The target is a DUF177 domain-containing protein from Anaerobranca, possibly a single domain of it, and the binder is a nanobody.

Target sequence: MKGSQAINLDEIIKEPNLTKQFSFSIDPAEIKELTGYITPSSPILLDLSIRFADDIFYVTGNLTGVLELECSRCMEVVVYEINYPIADGYSLKPQKDEDIIVLDKSKLELEEILRESLEFAMPVKILCKESCLGLCINCGSNLNLSTCQCLKDQIDPRLAILKDLLKE

Starting nanobody: EVQLVESGGGLVQAGGSLRLSCVASGINVSRSYLAWYRQPPGNERDWVATISLKATYYADSVKGRFTVSRDNAKNTLYLQMNSLEPEDTATYYCWDSKNDIWGQGTLVTVSS

Computed backbone of the complex, before any changes:
């Protein structure tokens, strides 16, 4: 429902130095459509505070949500909680500070904020625990739960592929 | 090919109960992230509930009244709706997140 929503900055300009609060709930299907690969378990919550001062819109807030992700080593599903802080500056006029984002219109598009914040909030990898032993590459057994005889005889799949290429 | 087929909708009086079914093919319901959405007449589609591998999640408006579950043997997702209110009137859809596939929907009408 919120893929095309924007905050009208004109009302904020009229009340300089006054902080205004905005809260949005973005459904899982919208997040999947926006990102192509992220599917939260429940709506993502985006809370923003915006204050206008000296031609700059100071936007702060939080992106929160819940994902279920696979452990990078053993593939067990784990719950991952997003709590990503937002702190950006915007302006309708070019600024000396290169970190200030210049807007074409007096609207702050939620899609851009969501896409960027979700991208940075996603973990590069996740483990069910720091000591995760992973899966046996031969039989697929979860080594955190059991041991298998394949450990004595395991061959690196990359080495197996290389071995085949070097033959004849 | 993934297909989702909803059924079980109908006319029910306020305070009544209804169970919706979503029969899946081409996916394994036991290992899928599936959701129920609803579209009230003349309005946009709203999220209702999610069943994931670890838990179930509900919109505030239905929490305590609706229960999502699955039957792995029948490869079917259910939505048990109790204490129905006229505001629950909508076409209900199931959604498979992985493939971004929707069912055709089943209409629920709650009379006052």
């Amino acid at each position: 429902m919120k893929g095309s929503q924007a905050i009208n900055l004109d009302e904020i300009i009229k009340e300089p130095n006054l902080t205004k609060q905005f809260s949005f709930s973005i459904d899982p299907a919208e997040i999947k459509e926006l990102t192509g690969y992220i599917t939260p378990s429940s709506p993502i919550l985006l809370d923003l505070s915006i204050r206008f001062a000296d031609d700059i819109f100071y936007v702060t807030g939080n992106l929160t949500g819940v994902l279920e992700l696979e452990c990078s080593r053993c593939m067990e599903v784990v719950v991952y909680e997003i709590n990503y802080p937002i702190a950006d500056g915007y302006s309708l006029k070019p600024q000396k500070d290169e970190d200030i984002i210049v807007l074409d219109k007096s609207k702050l598009e939620l899609e851009e904020i969501l896409r960027e914040s979700l991208e940075f909030a996603m973990p590069v990898k996740i483990l069910c625990k720091e000591s995760c032993l992973g899966l046996c590459i031969n039989c697929g057994s979860n080594l955190n739960l059991s041991t298998c005889q394949c450990l004595k005889d395991q061959i690196d799949p990359r080495l197996a592929i290389l071995k085949d290429l070097l033959k004849e | 090919e993934v297909q989702l087929v909803e059924s079980g909708g109908g006319l029910v009086q306020a305070g009544g109960s209804l169970r919706l079914s979503c029969v899946a093919s081409g996916i394994n319901v036991s290992r899928s992230y599936l959701a129920w959405y609803r579209q009230p007449p003349g309005n946009e589609r709203d999220w209702v509930a999610t069943i994931s591998l670890k838990a179930t999640y509900y919109a505030d408006s239905v929490k305590g009244r609706f229960t999502v579950s699955r039957d792995n043997a029948k490869n079917t997702l259910y939505l048990q709706m109790n204490s129905l209110e006229p505001e629950d009137t909508a076409t209900y859809y199931c959604w498979d997140s992985k493939n971004d596939i929707w069912g055709q929907g089943t209409l629920v009408t709650v009379s006052s």

The site combines helical residues (Pro28, Ala29, Lys32), loops (Asp27 and Thr39 to Pro43) and strands (Glu68, Val77, Val79). The nanobody initially meets the helix with CDR3 and framework aromatics, and the strands with CDR2. Numbering is sequential along each chain and follows no antibody scheme.

None of these nanobodies has been made or assayed; all structures and binding effects are predictions. Each design is compared with its parent, the best design up to that point.

## Valine at 98

What does K98V do in CDR3?

It makes a far poorer predicted binder, with no reliable placement on the target, and is dropped. The binder's Lys98 hydrogen-bonds to target Lys32 through its backbone. Valine has the same backbone atoms, but its branching may disfavor the loop shape that presents them.

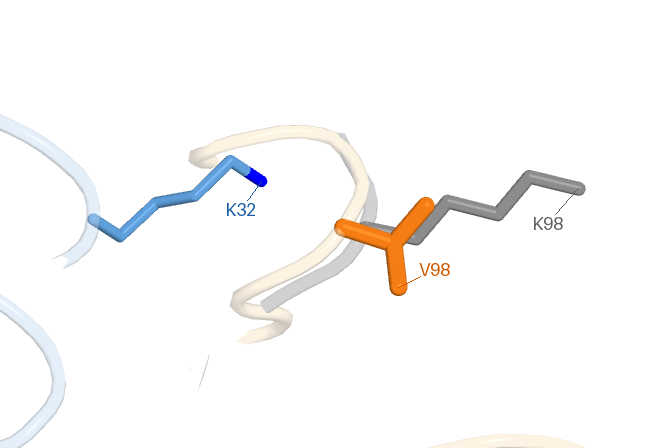
K98V overlaid on the parent's pose near target Lys32, with the old side chain gray, the new one orange and target residues blue. Each close-up shows one of several predicted models, with close polar atoms joined by dashes; the discussion ignores those that don't recur across predictions.

## Tyrosine at 54

How does K54Y fare in CDR2?

It ranks lower, so the parent stays. Binder Lys54 lies along target Glu68, Val77 and Val79, with its backbone bonded to Glu68. Tyrosine keeps only the Val77 contact, while binder Ser97 trades packing against target Thr39 for a hydrogen bond. A flexible, positive chain probably suits this mixed acidic and hydrophobic patch better than a rigid ring.

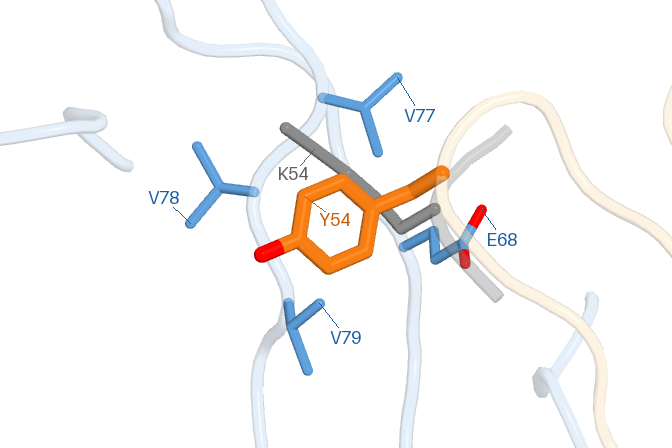
K54Y beside target Glu68, Val77 and Val79.

## Positions 32 and 57

What follows from S32A + Y57S?

The modelled interaction gets stronger, and this design becomes the parent. Binder position 32, in CDR1, makes no lasting contact as either residue. In CDR2, Tyr57 touched target Ser41 and bonded to Glu68; Ser57 instead bonds to the Ser41 backbone and rests against Ser42.

Binder Tyr37 gains a hydrogen bond to target Asp27, while Trp47 loses its bond to Asp27 and Thr50 its bond to Ser41. A short hydroxyl side chain may fit this loop well, but neither mutation is tested alone.

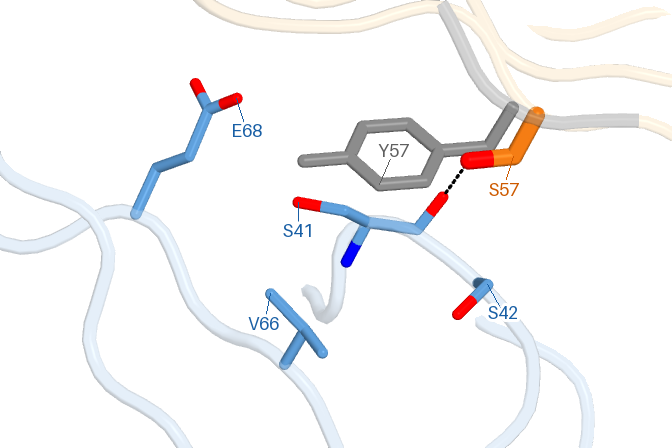
Y57S among target Ser41, Ser42 and Glu68.

## Positions 53 and 57

What happens with L53I + S57A, both in CDR2?

The calculation strongly disfavors the pair and finds no convincing complex, so neither is kept. Binder Leu53 touches target Val77 and bonds to Glu68 through its backbone, which isoleucine's branching might disturb. Alanine removes the hydroxyl facing target Ser41. Either change could be responsible.

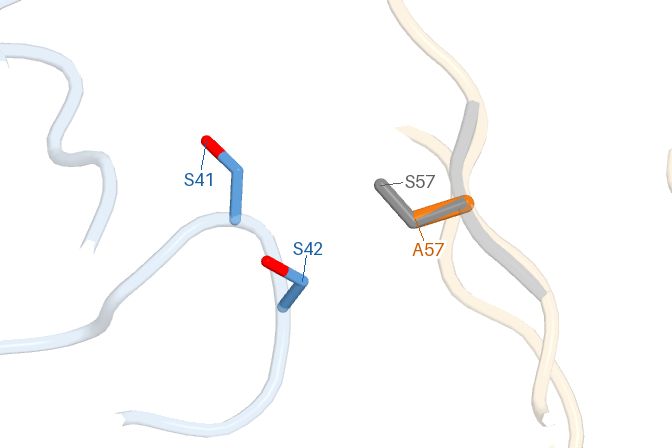
S57A overlaid on the parent's pose near target Ser41 and Ser42.

## Arginine at 52

How does S52R in CDR2 compare?

It ranks far lower, without a dependable pose, and is discarded. Binder Ser52 hydrogen-bonds to target Glu68. Arginine offers a complementary charge, but probably cannot fit where serine sits.

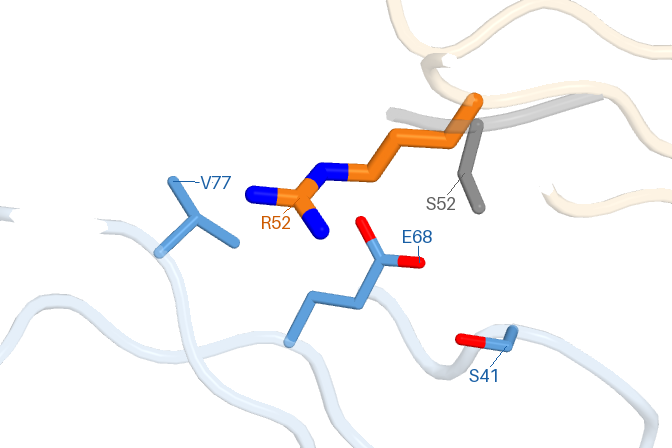
S52R overlaid on the parent's pose near target Ser41, Glu68 and Val77.

## Histidine at 33

What is the effect of Y33H in CDR1?

Predicted binding is essentially unchanged, and the parent stays. Binder Tyr33 leans on target Thr39, whereas histidine only grazes Thr39, Pro40, Ser41 and Glu68. Binder Leu53 also loses its backbone bond to Glu68. Tyrosine's packing apparently contributes little.

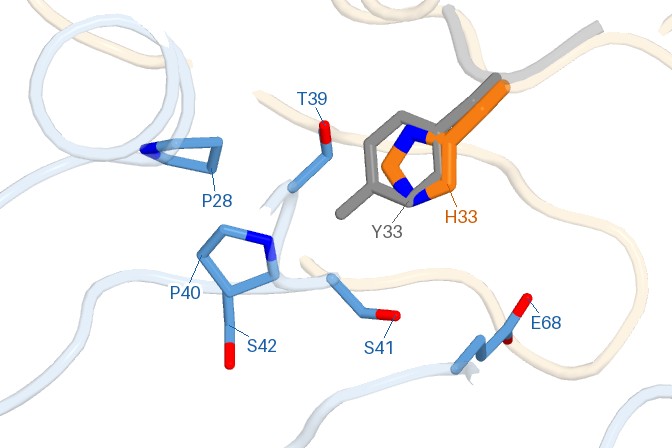
Y33H beside target Thr39, Pro40, Ser41 and Glu68.

## Lysine at 52

Where does S52K rank?

It falls far below the parent, with no trustworthy pose, and is dropped. Like arginine, lysine replaces the short hydroxyl bonded to target Glu68 with a long positive chain. Fit appears to matter more here than opposite charge.

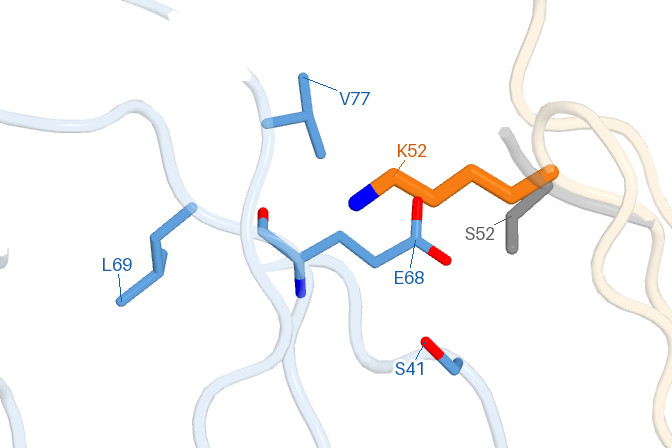
S52K overlaid on the parent's pose near target Ser41, Glu68 and Val77.

## Positions 33 and 57

What comes of Y33W + S57G?

The pair is predicted to destabilize the complex greatly and is not kept. Binder Trp33 spreads beyond target Thr39 to Pro28, Pro40 and Ser41, but Gly57 gives up serine's hold on Ser41 and Ser42. Binder Leu53 and Lys54 lose their backbone bonds to Glu68, and Lys54 its bond to Val77. The broader aromatic contact comes with a loosened CDR2, though this design cannot separate the causes.

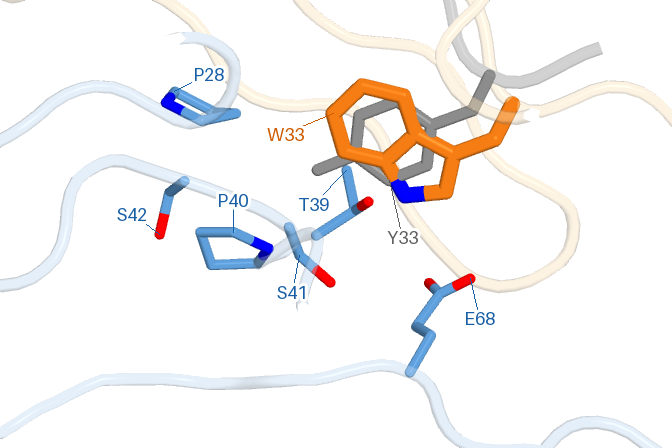
Y33W beside target Pro28, Thr39, Pro40 and Ser41.

## Glycine at 57

What does S57G do alone?

It is a much poorer predicted binder, with no credible pose, so Ser57 stays. Glycine removes the hydroxyl facing the target's Ser41 backbone and may make CDR2 too flexible. This mutation could account for the previous result without any harm from tryptophan.

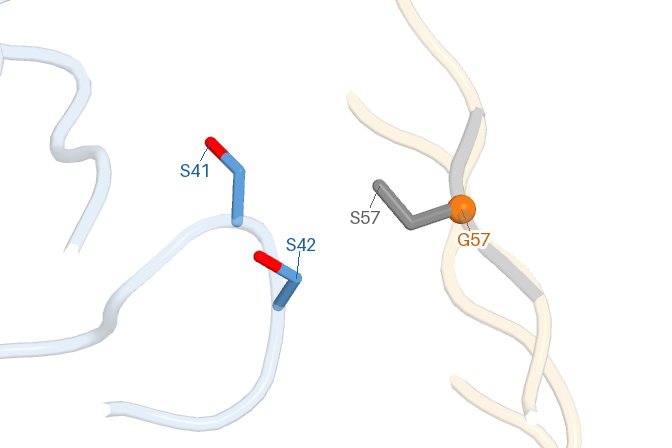
S57G overlaid on the parent's pose near target Ser41 and Ser42.

## Glutamine at 33

How does the calculation treat Y33Q?

It favors the mutation, and this design is the new parent. Where binder Tyr33 simply touched target Thr39, glutamine hydrogen-bonds to the backbone of Thr39 and Pro40 and lies against Ser41. Binder Thr50 regains its bond to the Ser41 backbone, and Asp100 now touches target Lys32. A flexible, neutral amide seems to satisfy the loop's exposed backbone better than the rings do.

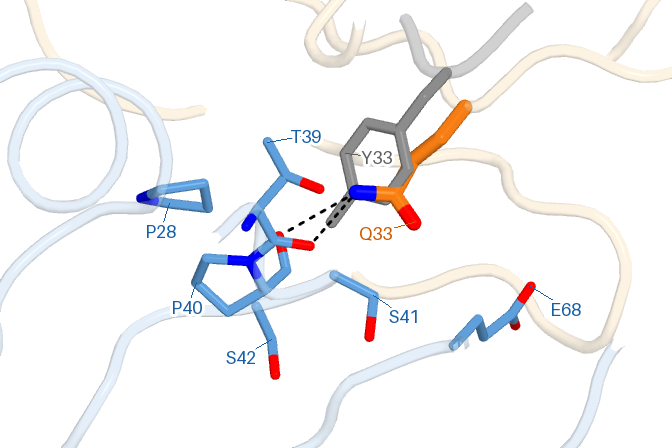
Y33Q beside target Thr39, Pro40 and Ser41.

## Glycine at 97

What does S97G change in CDR3?

The design ranks about level with the parent, which is retained. The binder's backbone bond to target Lys32 survives, and binder Trp95 picks up the Thr39 contact that serine gives up. The side chain at 97 looks dispensable.

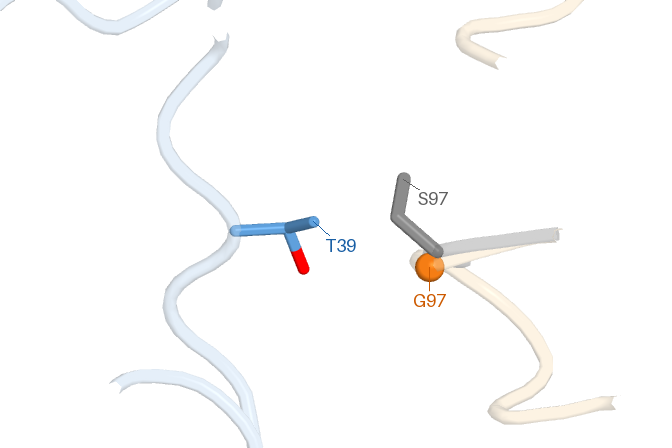
S97G beside target Thr39.

## Lysine at 33

What is the result of Q33K?

The modelled interaction gets weaker, so glutamine stays. Binder Lys33 keeps the bond to the target's Thr39 backbone, loses the one to Pro40, bonds to Ser41 and forms a salt bridge with Glu68. Meanwhile binder Leu53 and Lys54 lose their backbone bonds to Glu68, and Leu53 leaves Val77. The salt bridge may compete with CDR2 for Glu68, costing more than it adds.

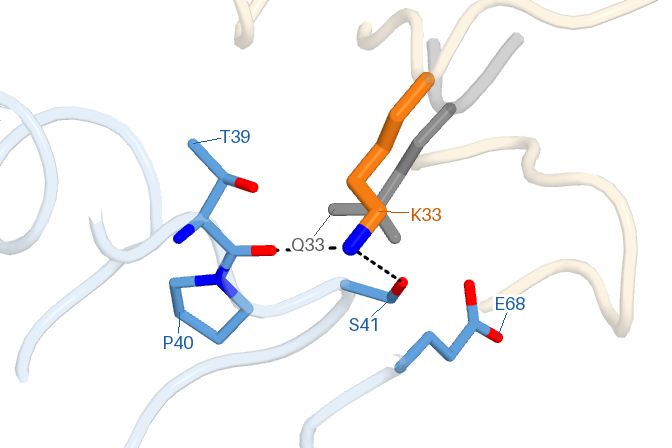
Q33K among target Thr39, Pro40, Ser41 and Glu68.

## Serine at 99

How does N99S in CDR3 fare?

It has no appreciable effect on predicted binding and is not adopted. Neither asparagine nor serine here stays in touch with the target, which fits the neutral result.

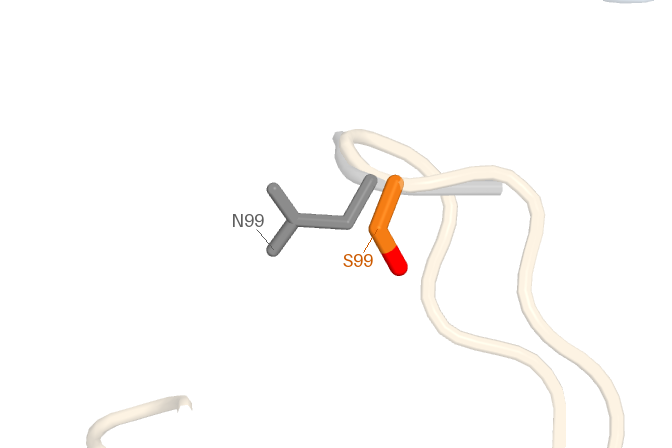
N99S, with no target residue near enough to draw.

## Valine at 52

What happens with S52V?

The design ranks much lower and is set aside. Valine cannot make serine's hydrogen bond to target Glu68 and instead nestles against Glu68, Val77 and Val79 in a shifted pose. Binder Gln33 leaves target Thr39, Pro40 and Ser41 for Glu68. New links from binder Arg31 to target Glu76 and from binder Tyr37 to the Ser41 backbone do not compensate. Serine's hydroxyl probably helps set the nanobody's position.

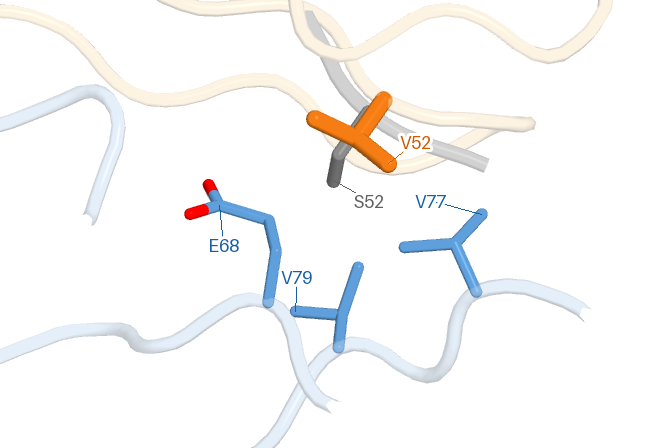
S52V near target Glu68, Val77 and Val79, with the old binder laid onto the new pose.

## Valine at 95

What does W95V do in CDR3?

It is predicted to destabilize the complex, so tryptophan stays. Binder Trp95 covers target Pro28, Ala29 and Lys32, which valine seems too short to reach. Binder Ser97 and Asp100 lose their packing against target Thr39 and Lys32. Target Asp27 trades its bond with Tyr37 for one with the Trp47 backbone, and lies close to the binder's like-charged Asp46. The large ring appears to support the surrounding contacts too.

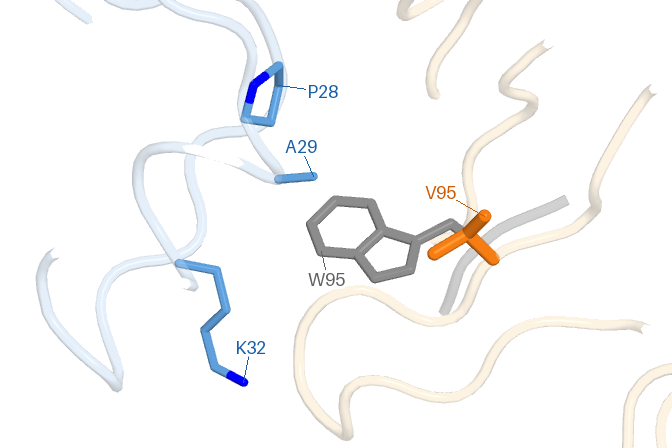
W95V facing target Pro28, Ala29 and Lys32.

## Positions 33 and 100

How does Q33N + D100E compare?

It is a far poorer predicted binder, lacking a reliable pose, and is dropped. Asparagine may be too short to reach the target's Thr39 and Pro40 backbone, while glutamate lengthens the CDR3 side chain touching target Lys32. Both keep their functional groups, which points to geometry, but their effects cannot be separated.

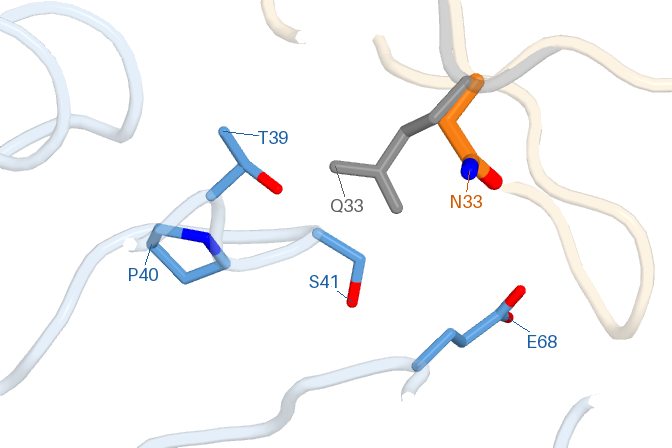
Q33N overlaid on the parent's pose near target Thr39, Pro40 and Ser41.

## Positions 52 and 95

What follows from S52E + W95L?

The pair is heavily disfavored by the calculation, which yields no convincing complex, and the parent stays. Glutamate replaces the binder's hydroxyl with a negative charge beside target Glu68, and leucine offers less surface than tryptophan to the target helix. Both positions have proved sensitive, so either mutation may contribute.

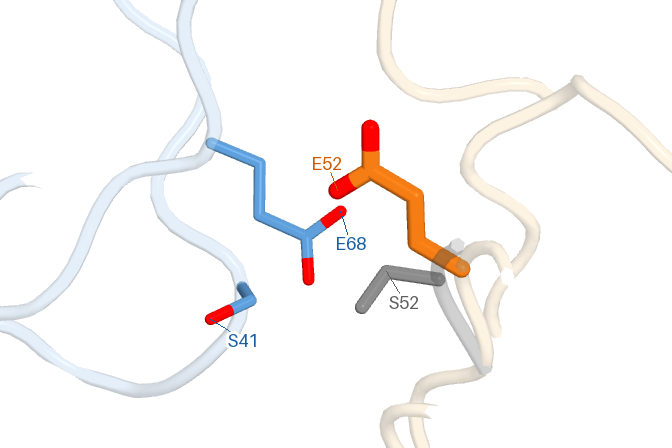
S52E overlaid on the parent's pose near target Ser41 and Glu68.

## What the target wants

The best design carries S32A + Y33Q + Y57S. It is a far better predicted binder than the start, with a confidently modelled interface.

Final nanobody: EVQLVESGGGLVQAGGSLRLSCVASGINVSRAQLAWYRQPPGNERDWVATISLKATSYADSVKGRFTVSRDNAKNTLYLQMNSLEPEDTATYYCWDSKNDIWGQGTLVTVSS

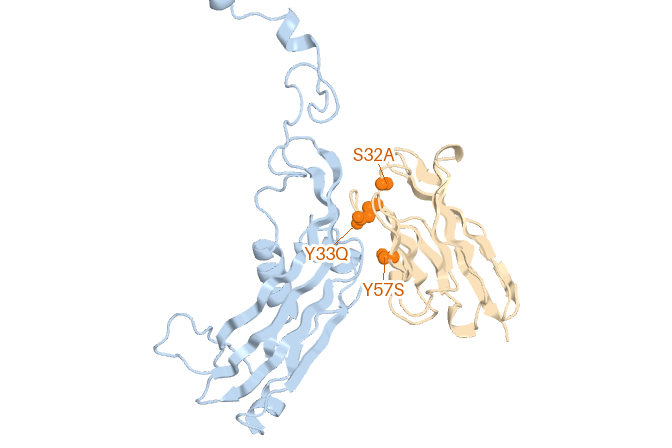
The final complex, with the target pale blue, the binder pale orange and side chains that differ from the start as orange spheres.

At the target's Thr39 to Ser41 loop, the predictions favor neutral side chains that hydrogen-bond to backbone: binder Gln33 and Ser57, supported by Thr50. At target Glu68 they favor a small hydroxyl at binder position 52, followed by Leu53 and a flexible Lys54, which bond through their backbones and cover Val77 and, for lysine, Val79.

On the target helix they favor a large aromatic at binder position 95 and keeping Lys98. Framework Tyr37, Trp47 and Trp102 add contacts around target Asp27 to Ala29, though none is varied. Binder positions 97 and 99 tolerate the smaller residues tried.

The predictions argue against bulk, charge or a hydrophobic side chain at binder position 52, tyrosine at 54, glycine at 57 and valine at 95 or 98. They also discourage reaching for Glu68 with a new positive charge from 33 or 52.